Shaping a nanobody against a ribonuclease P protein

A tryptophan sat on one helix of our target, its broad ring followed in the chain by a glutamate and, a little further on, a lysine and an aspartate. The target was the ribonuclease P protein component from Microbacteriaceae.

Its sequence read: MLDRAHRLALPTDFRRIIRRGTKQTSSLVVAYAAPSDRGLSRFGMVTSKAVGNAPTRNRVRRQLRAIAWEVKDNYSADFVIRALPAAAQSSWEELHTDVLRAIRTLGEQLQ

The starting nanobody read: QVQLQESGGGLVQAGGSLRLSCAASGSIASINATGWYRQAPGKEREFVAAINKKGSTSYADSVKGRFTISRDNAKNTVYLQMNSLKPEDTAVYYCAVLLFSRGVKRYWGQGTQVTVSS

Co-folded model of the target and the binder:
């Protein structure tokens, strides 16, 4: 589970990253990233009602946090991961692969 | 090209303990994280625990306080100490590694059976 140091909490941080960050879109997620000078990465997960009911949104959010944990130490950037409706219907393996590819692509672009 | 060998599974009574081992060989320098997953019959594979390259650990809520993941870098082996085992822990346990370099790739072990009798 992502600890607090690796989590975005402030709505202004989410808006800044979505508005001004670089973007990577797949069939399962839209990922955004912006550079950070904190020396570590932070992640925010967005699950709208289009993804499903509350239990479904919570499951998808937990999956995204678990994936982010695996790579939390690989970059120094702020990420927002927005689940698309298809993420709720995907297998864990499909979601895992898609999200990690998006994070790697964004991280390489910020270098 | 990472090969994983799990061991340590078996049959144990509820309340007992087991220690699983996952030995990695091959091109192991790029391993970013090592985790344990489990799959019970008719269920999806689920996350159990992981340890990353810097030694940070993560656990599923269902195993927190009962399971401990650790790593021996000299042996390239990750361990899962499973205490206070319950019948619902019965599953095939898989070790998996994440390589996070130019390509994102996950390698799975062959699995080891854990059976907890009541």
């Amino acid at each position: 589970m992502l600890d607090r140091a690796h989590r975005l909490a402030l709505p202004t941080d989410f808006r800044r990253i979505i508005r001004r960050g670089t973007k990577q879109t797949s069939s399962l997620v839209v990922a955004y990233a912006a550079p950070s000078d904190r020396g570590l990465s932070r992640f925010g997960m967005v699950t709208s009602k289009a993804v499903g009911n509350a239990p479904t949104r919570n499951r998808v959010r937990r999956q995204l946090r678990a994936i982010a944990w695996e790579v939390k130490d690989n970059y120094s950037a702020d990420f927002v991961i927005r689940a698309l409706p298809a993420a709720a219907q995907s297998s864990w393996e499909e979601l895992h692969t898609d999200v990690l590819r998006a994070i790697r692509t964004l991280g390489e672009q910020l270098q | 090209q990472v090969q994983l060998q799990e061991s340590g599974g078996g049959l144990v009574q509820a309340g007992g303990s087991l220690r699983l081992s996952c030995a990695a060989s091959g091109s192991i320098a790029s391993i970013n994280a090592t985790g344990w997953y489990r799959q019970a019959p008719g269920k999806e594979r689920e996350f159990v625990a992981a340890i990353n390259k810097k030694g940070s650990t993560s656990y599923a809520d269902s195993v927190k306080g009962r399971f401990t993941i650790s790593r021996d870098n000299a042996k390239n082996t990750v361990y899962l100490q499973m205490n206070s085992l319950k019948p619902e822990d019965t599953a095939v346990y898989y070790c998996a590694v994440l390589l996070f370099s130019r390509g994102v790739k996950r390698y799975w072990g062959q699995g080891t059976q854990v059976t907890v009798s009541s």

Nothing here was measured in a laboratory; structures and binding effects alike were computed. Numbering ran sequentially along each chain, without an antibody scheme. Each mutant was built from the best design so far, the incumbent, and compared with it.

The first mutant combined S56P/T57I in CDR2 with S101N in CDR3, and it was a poorer predicted binder. Neither it nor the starting nanobody could be placed reliably on the target, so no contacts explained the difference. The start remained the incumbent.

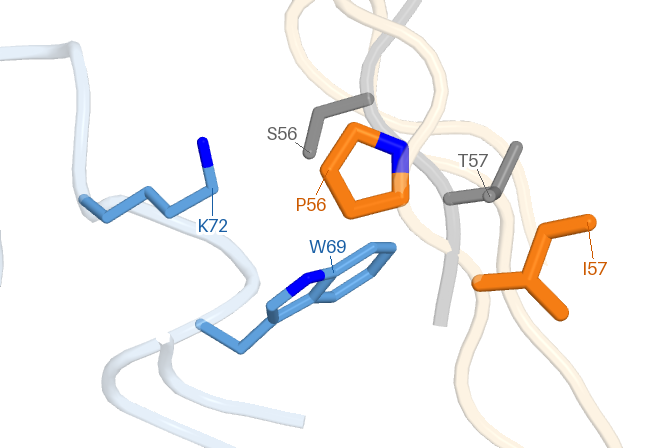
S56P/T57I is shown near target Trp69 and Lys72, with old side chains gray, new ones orange and target residues blue. Only one of the repeated predictions is pictured each time, with dashes for its possible hydrogen bonds; some don't hold up in repeat predictions, and the text doesn't count them.

Next came S56D/S58A in CDR2 with G103T in CDR3, giving a far better predicted binder. The nanobody now had a credible position on the target. Its Asp56 formed a salt bridge with target Lys72, despite the nearby negative charge of Asp73, and its Ala58 rested against target Met1 and Trp69. Binder Thr103 made no lasting contact. The CDR2 pair seemed the likelier source of the gain, but no substitution was isolated, and all three were carried forward.

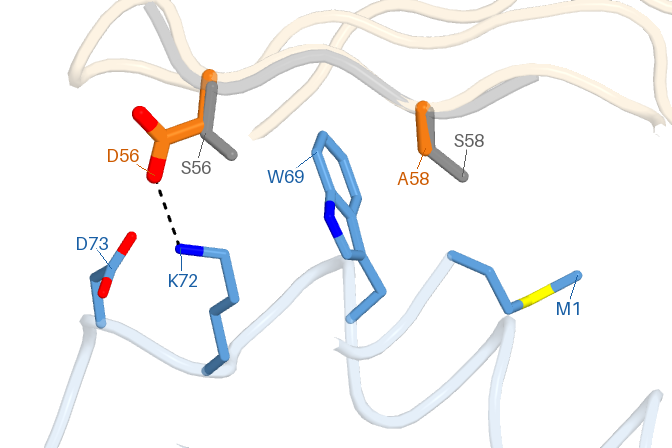
S56D/S58A is shown with target Met1, Trp69, Lys72 and Asp73.

N52D/A58P/R106V, spanning CDR2 and CDR3, was a far poorer predicted binder and was dropped. Binder Asn52 had hydrogen-bonded to target Asp73; aspartate gained a salt bridge to Lys72 but brought another negative charge beside Asp73. Binder Pro58 lost contact with target Met1, and Val106 touched target His96 without arginine's hydrogen bond. Crowded negative charge was one plausible cause.

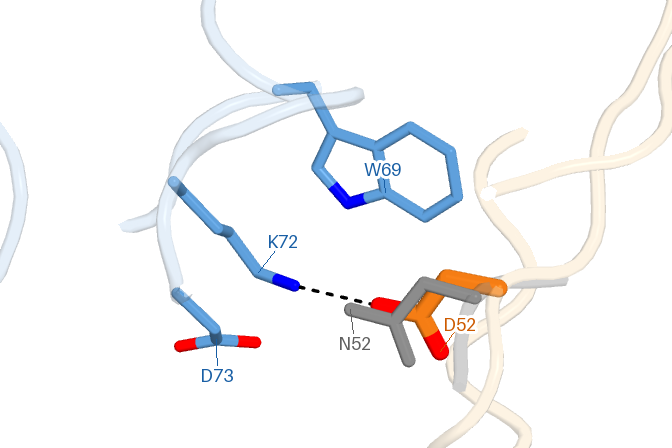
N52D is shown with target Trp69, Lys72 and Asp73.

With K54N alone, in CDR2, predicted binding was about the same, and the incumbent stayed. A salt bridge to target Asp73 gave way to a hydrogen bond, suggesting that a neutral polar partner could serve about as well here.

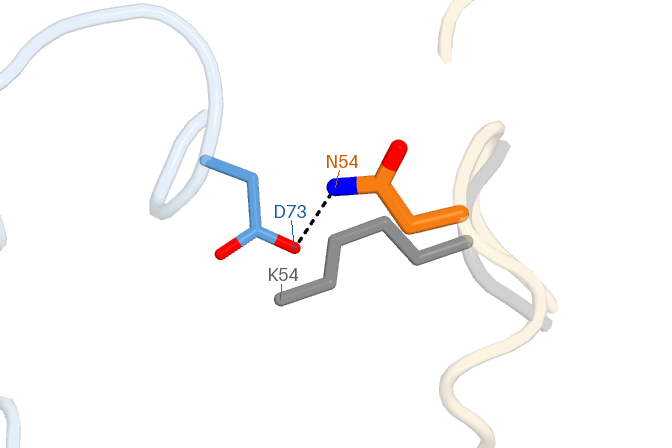
K54N is shown beside target Asp73.

The CDR3 substitution R106I made a better predicted binder and was kept. Arginine had lain against target His96 and hydrogen-bonded to it. Isoleucine gave up that bond but fitted against both His96 and Thr97. The nanobody's framework also gained contacts: Tyr37 hydrogen-bonded to target Glu70, Arg45 formed a salt bridge with target Glu93, and Phe47 met target Ala66. Perhaps the compact side chain let the framework settle closer. The similar valine had appeared in a losing mutant, but its companions there obscured its own effect.

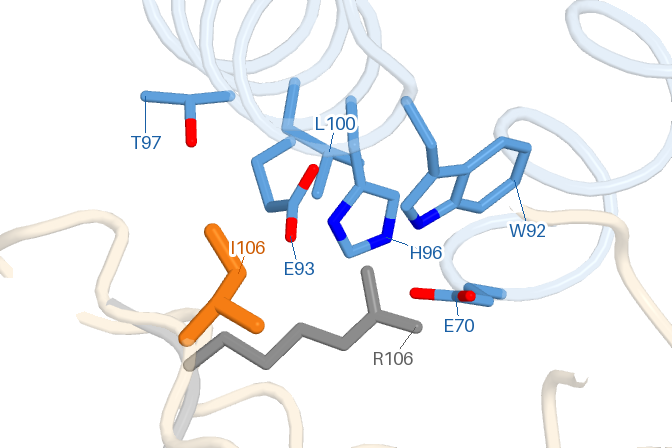
R106I is shown with target Glu70, Trp92, Glu93, His96, Thr97 and Leu100.

Combining A50L/D56N in CDR2 with S101V in CDR3 produced a far poorer predicted binder, which could no longer be placed with confidence. In the incumbent, Ala50 touched target Trp69, Asp56 paired with target Lys72, and Ser101 made a backbone hydrogen bond to target Arg104. Leucine may have crowded the tryptophan, and asparagine removed the charge needed for the salt bridge, but these effects could not be separated.

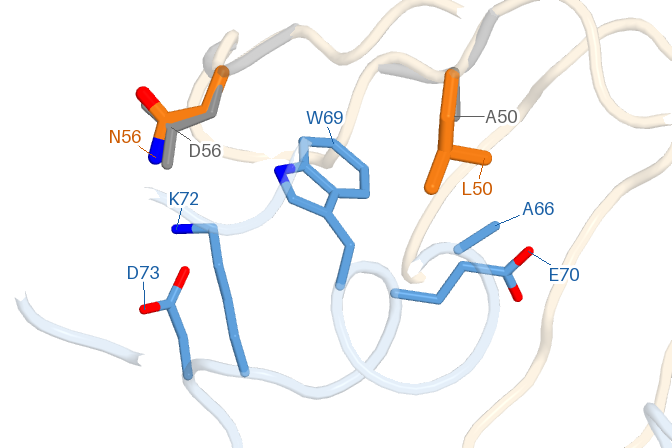
A50L/D56N is laid onto the earlier design's pose, near target Ala66, Trp69, Glu70, Lys72 and Asp73.

L98F, a single change in CDR3, was a much poorer predicted binder. Leucine had nestled against target Glu70 and Leu100, whereas phenylalanine left Leu100 and reached Trp92 and His96. Some contacts appeared elsewhere, but binder Ala33 lost its packing against target Glu70, Tyr37 its hydrogen bond to that glutamate, and Arg45 its salt bridge to target Glu93. The ring was apparently too bulky to fit without disturbing its neighbours.

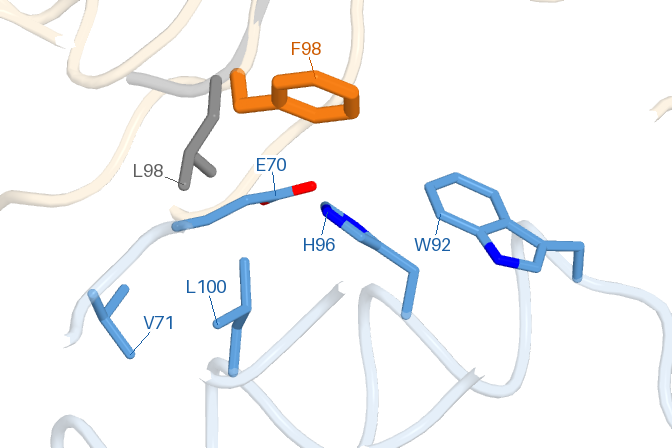
L98F is shown among target Glu70, Val71, Trp92, His96 and Leu100.

I51P/Y59D in CDR2, together with V104I in CDR3, yielded a poorer predicted binder. The nanobody took up a different position: its Val104 had touched target Leu100, Arg101 and Arg104, but Ile104 lay against target Arg15 and Ile18, with a backbone hydrogen bond to Arg19. Binder Ile51 and Tyr59 had only grazed the target, so replacing them may have disturbed the shape of CDR2 itself. The move could not be pinned on any one substitution.

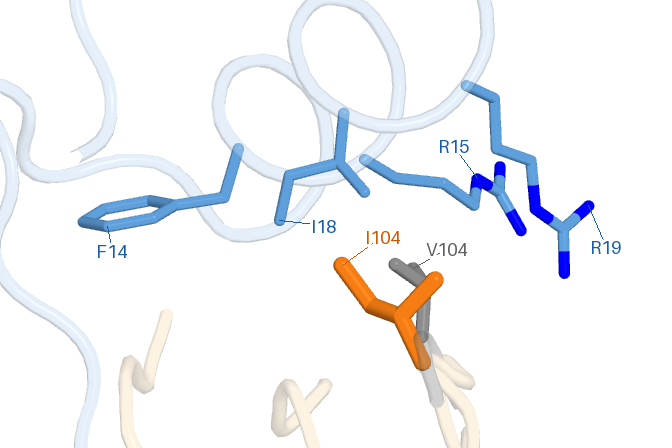
V104I is shown near target Phe14, Arg15, Ile18 and Arg19, with the old binder laid onto the new pose.

T57F, in CDR2, left predicted binding essentially unchanged and was not kept. Like threonine, phenylalanine merely brushed target Trp69, so the added ring found little to do. Binder Leu98 lost its contact with target Glu70 at no evident cost.

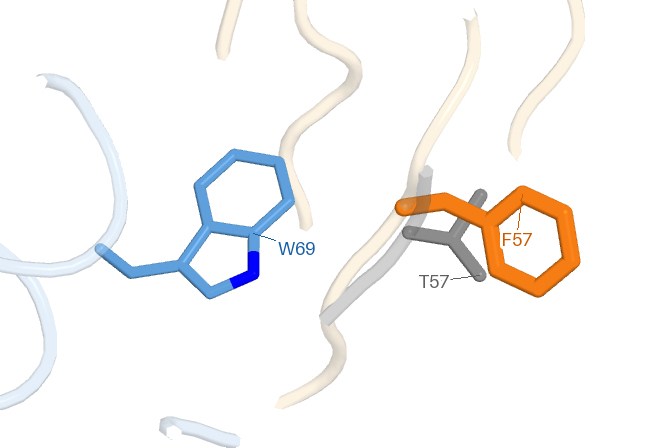
T57F is shown beside target Trp69.

The CDR3 mutant S101G was neither a better nor a poorer predicted binder, and serine stayed. The hydrogen bond to target Arg104 ran through the binder's backbone and survived the loss of the side chain.

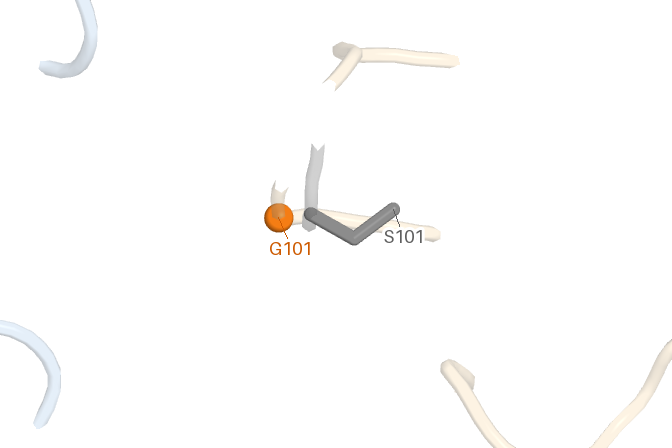
S101G is shown with no target residue close enough to be drawn.

In CDR1, S30R gave a comparable predicted binder and was set aside. Neither serine nor arginine held a contact with the target, so the added charge seemed to have no partner.

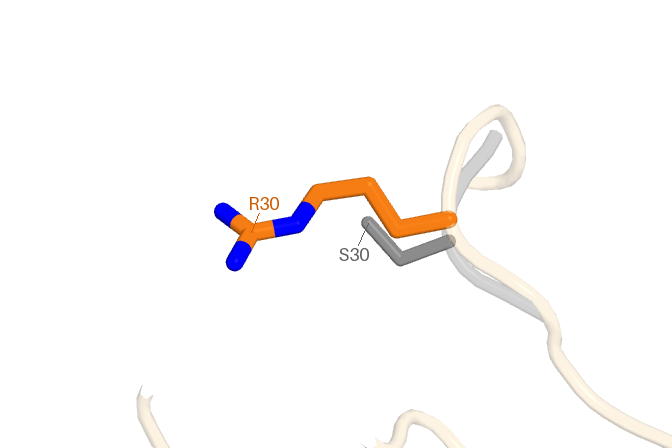
S30R is shown with no target residue within drawing range.

A33T in CDR1, joined by R102K/K105D in CDR3, was a better predicted binder and became the incumbent. Binder Thr33 kept alanine's contact with target Glu70 and added a hydrogen bond to its backbone. Binder Lys102 retained the backbone hydrogen bond to target Arg104, while position 105 had no stable contact before or after. The threonine hydroxyl offered the most visible explanation, although the lower positive charge might also have helped against this arginine-rich target.

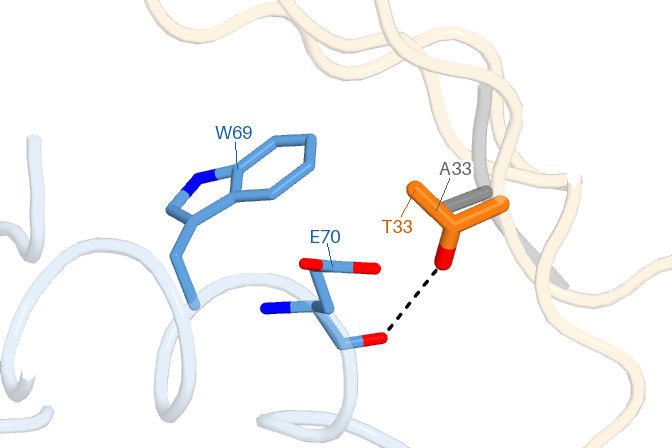
A33T is shown with target Trp69 and Glu70.

Back in CDR2, T57K made no real difference to predicted binding, and threonine was retained. Lysine only skimmed target Trp69, as threonine and phenylalanine had, which suggested a tolerant position at the rim of the interface.

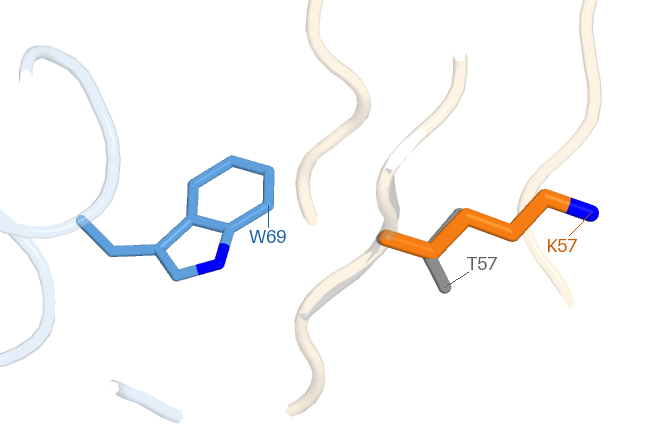
T57K is shown beside target Trp69.

Its neighbour D56W was a far poorer predicted binder. Aspartate had leaned on target Trp69 and formed a salt bridge with Lys72; tryptophan made only glancing contact with these and with Asp73. Binder Lys54 also lost its salt bridge to target Asp73. This mutant isolated position 56, and it suggested that a short acidic side chain was worth much more there than a large aromatic surface, even with a like charge nearby.

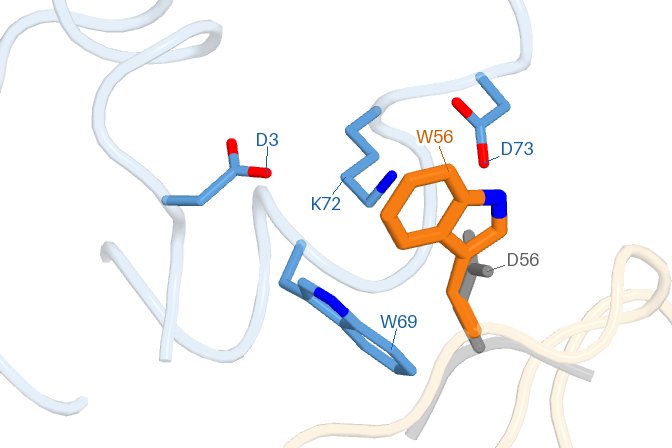
D56W is shown with target Asp3, Trp69, Lys72 and Asp73.

T33S/K53R/K102S, one substitution in each CDR, came out about level as a predicted binder and was not adopted. Binder Ser33 still hydrogen-bonded to target Glu70, although Tyr37 no longer did. Position 53 stayed without a firm contact, and Ser102 kept the backbone bond to target Arg104. Either small hydroxyl residue seemed acceptable at binder position 33.

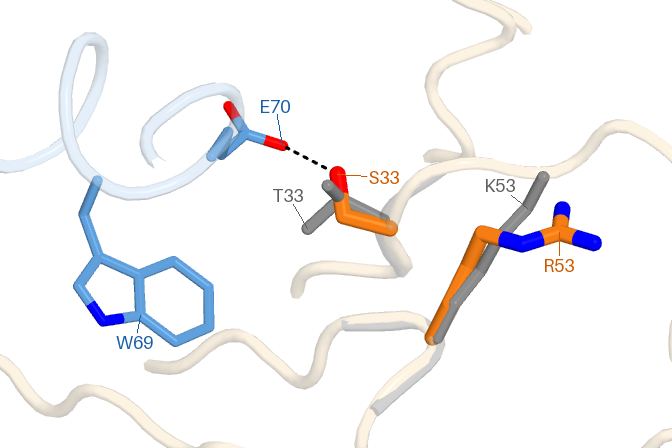
T33S/K53R is shown with target Trp69 and Glu70.

In CDR3, V104Y resulted in a much poorer predicted binder. Valine had fitted against target Leu100, Arg101 and Arg104. Tyrosine kept Leu100 and hydrogen-bonded to Thr97, but left both arginines. Binder Ile106 also lost target Thr97, and binder Trp108 lost target Trp92. The long ring probably disrupted packing that new hydrogen bonds, including one from the backbone of binder Phe100 to target Asn74, could not replace.

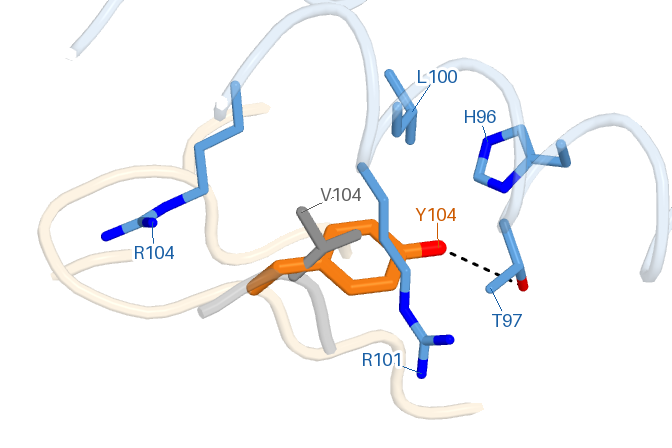
V104Y is shown among target His96, Thr97, Leu100, Arg101 and Arg104.

N52L/D56F/A58G, all in CDR2, was a far poorer predicted binder, with no reliable placement on the target. All three original residues had lain against target Trp69. The replacements removed the groups that bonded to target Asp73 and Lys72, along with alanine's methyl group. Any of these losses might have contributed, and the result agreed with the earlier cost of an aromatic residue at binder position 56.

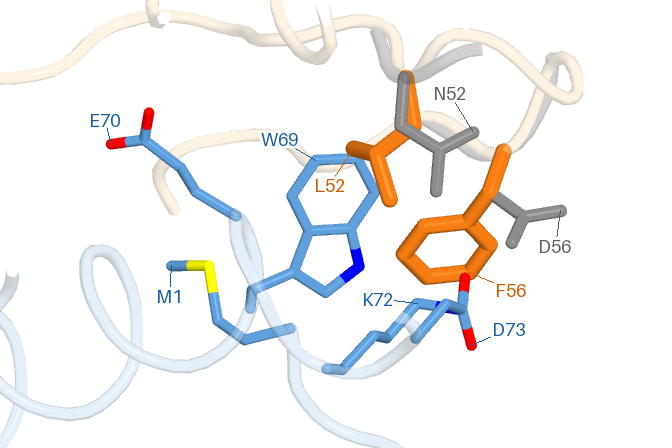
N52L/D56F is laid onto the earlier design's pose, near target Met1, Trp69, Glu70, Lys72 and Asp73.

The best design overall carried A33T/S56D/S58A/R102K/G103T/K105D/R106I. It was a far better predicted binder than the start, with a confidently modelled interface.

Its sequence read: QVQLQESGGGLVQAGGSLRLSCAASGSIASINTTGWYRQAPGKEREFVAAINKKGDTAYADSVKGRFTISRDNAKNTVYLQMNSLKPEDTAVYYCAVLLFSKTVDIYWGQGTQVTVSS

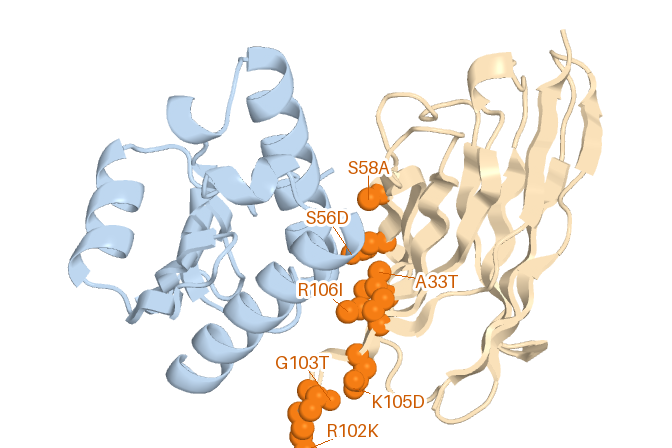
The whole final complex is shown with the target pale blue, the binder pale orange and the side chains that differ from the start as orange spheres.

So what did this target want from a binder? Around its Trp69, the predictions favored a CDR2 of small side chains, with Ala50 and Ala58 against the ring, Asn52 hydrogen-bonding to target Asp73, and Asp56 pairing with target Lys72. At target Glu70, they were consistent with a small hydroxyl residue at binder position 33.

Along the target helix from Trp92 to Arg104, they favored branched aliphatic side chains in CDR3: Leu98, Val104 and Ile106. Binder Asn32 and Phe100, with framework residues Tyr37, Arg45, Phe47 and Trp108, also carried the modelled interface, though none was varied. Binder positions 101 and 102 worked through their backbones and accepted smaller side chains, while 30, 53, 54 and 57 each tolerated some change without gain.

The predictions argued most clearly against large aromatic rings at binder positions 56, 98 and 104. Less directly, because those substitutions came in groups, they discouraged prolines in CDR2, extra bulk at position 50, and an acidic or greasy replacement for Asn52. At the core of this interface, they favored modest side chains that fitted closely and kept their polar partners.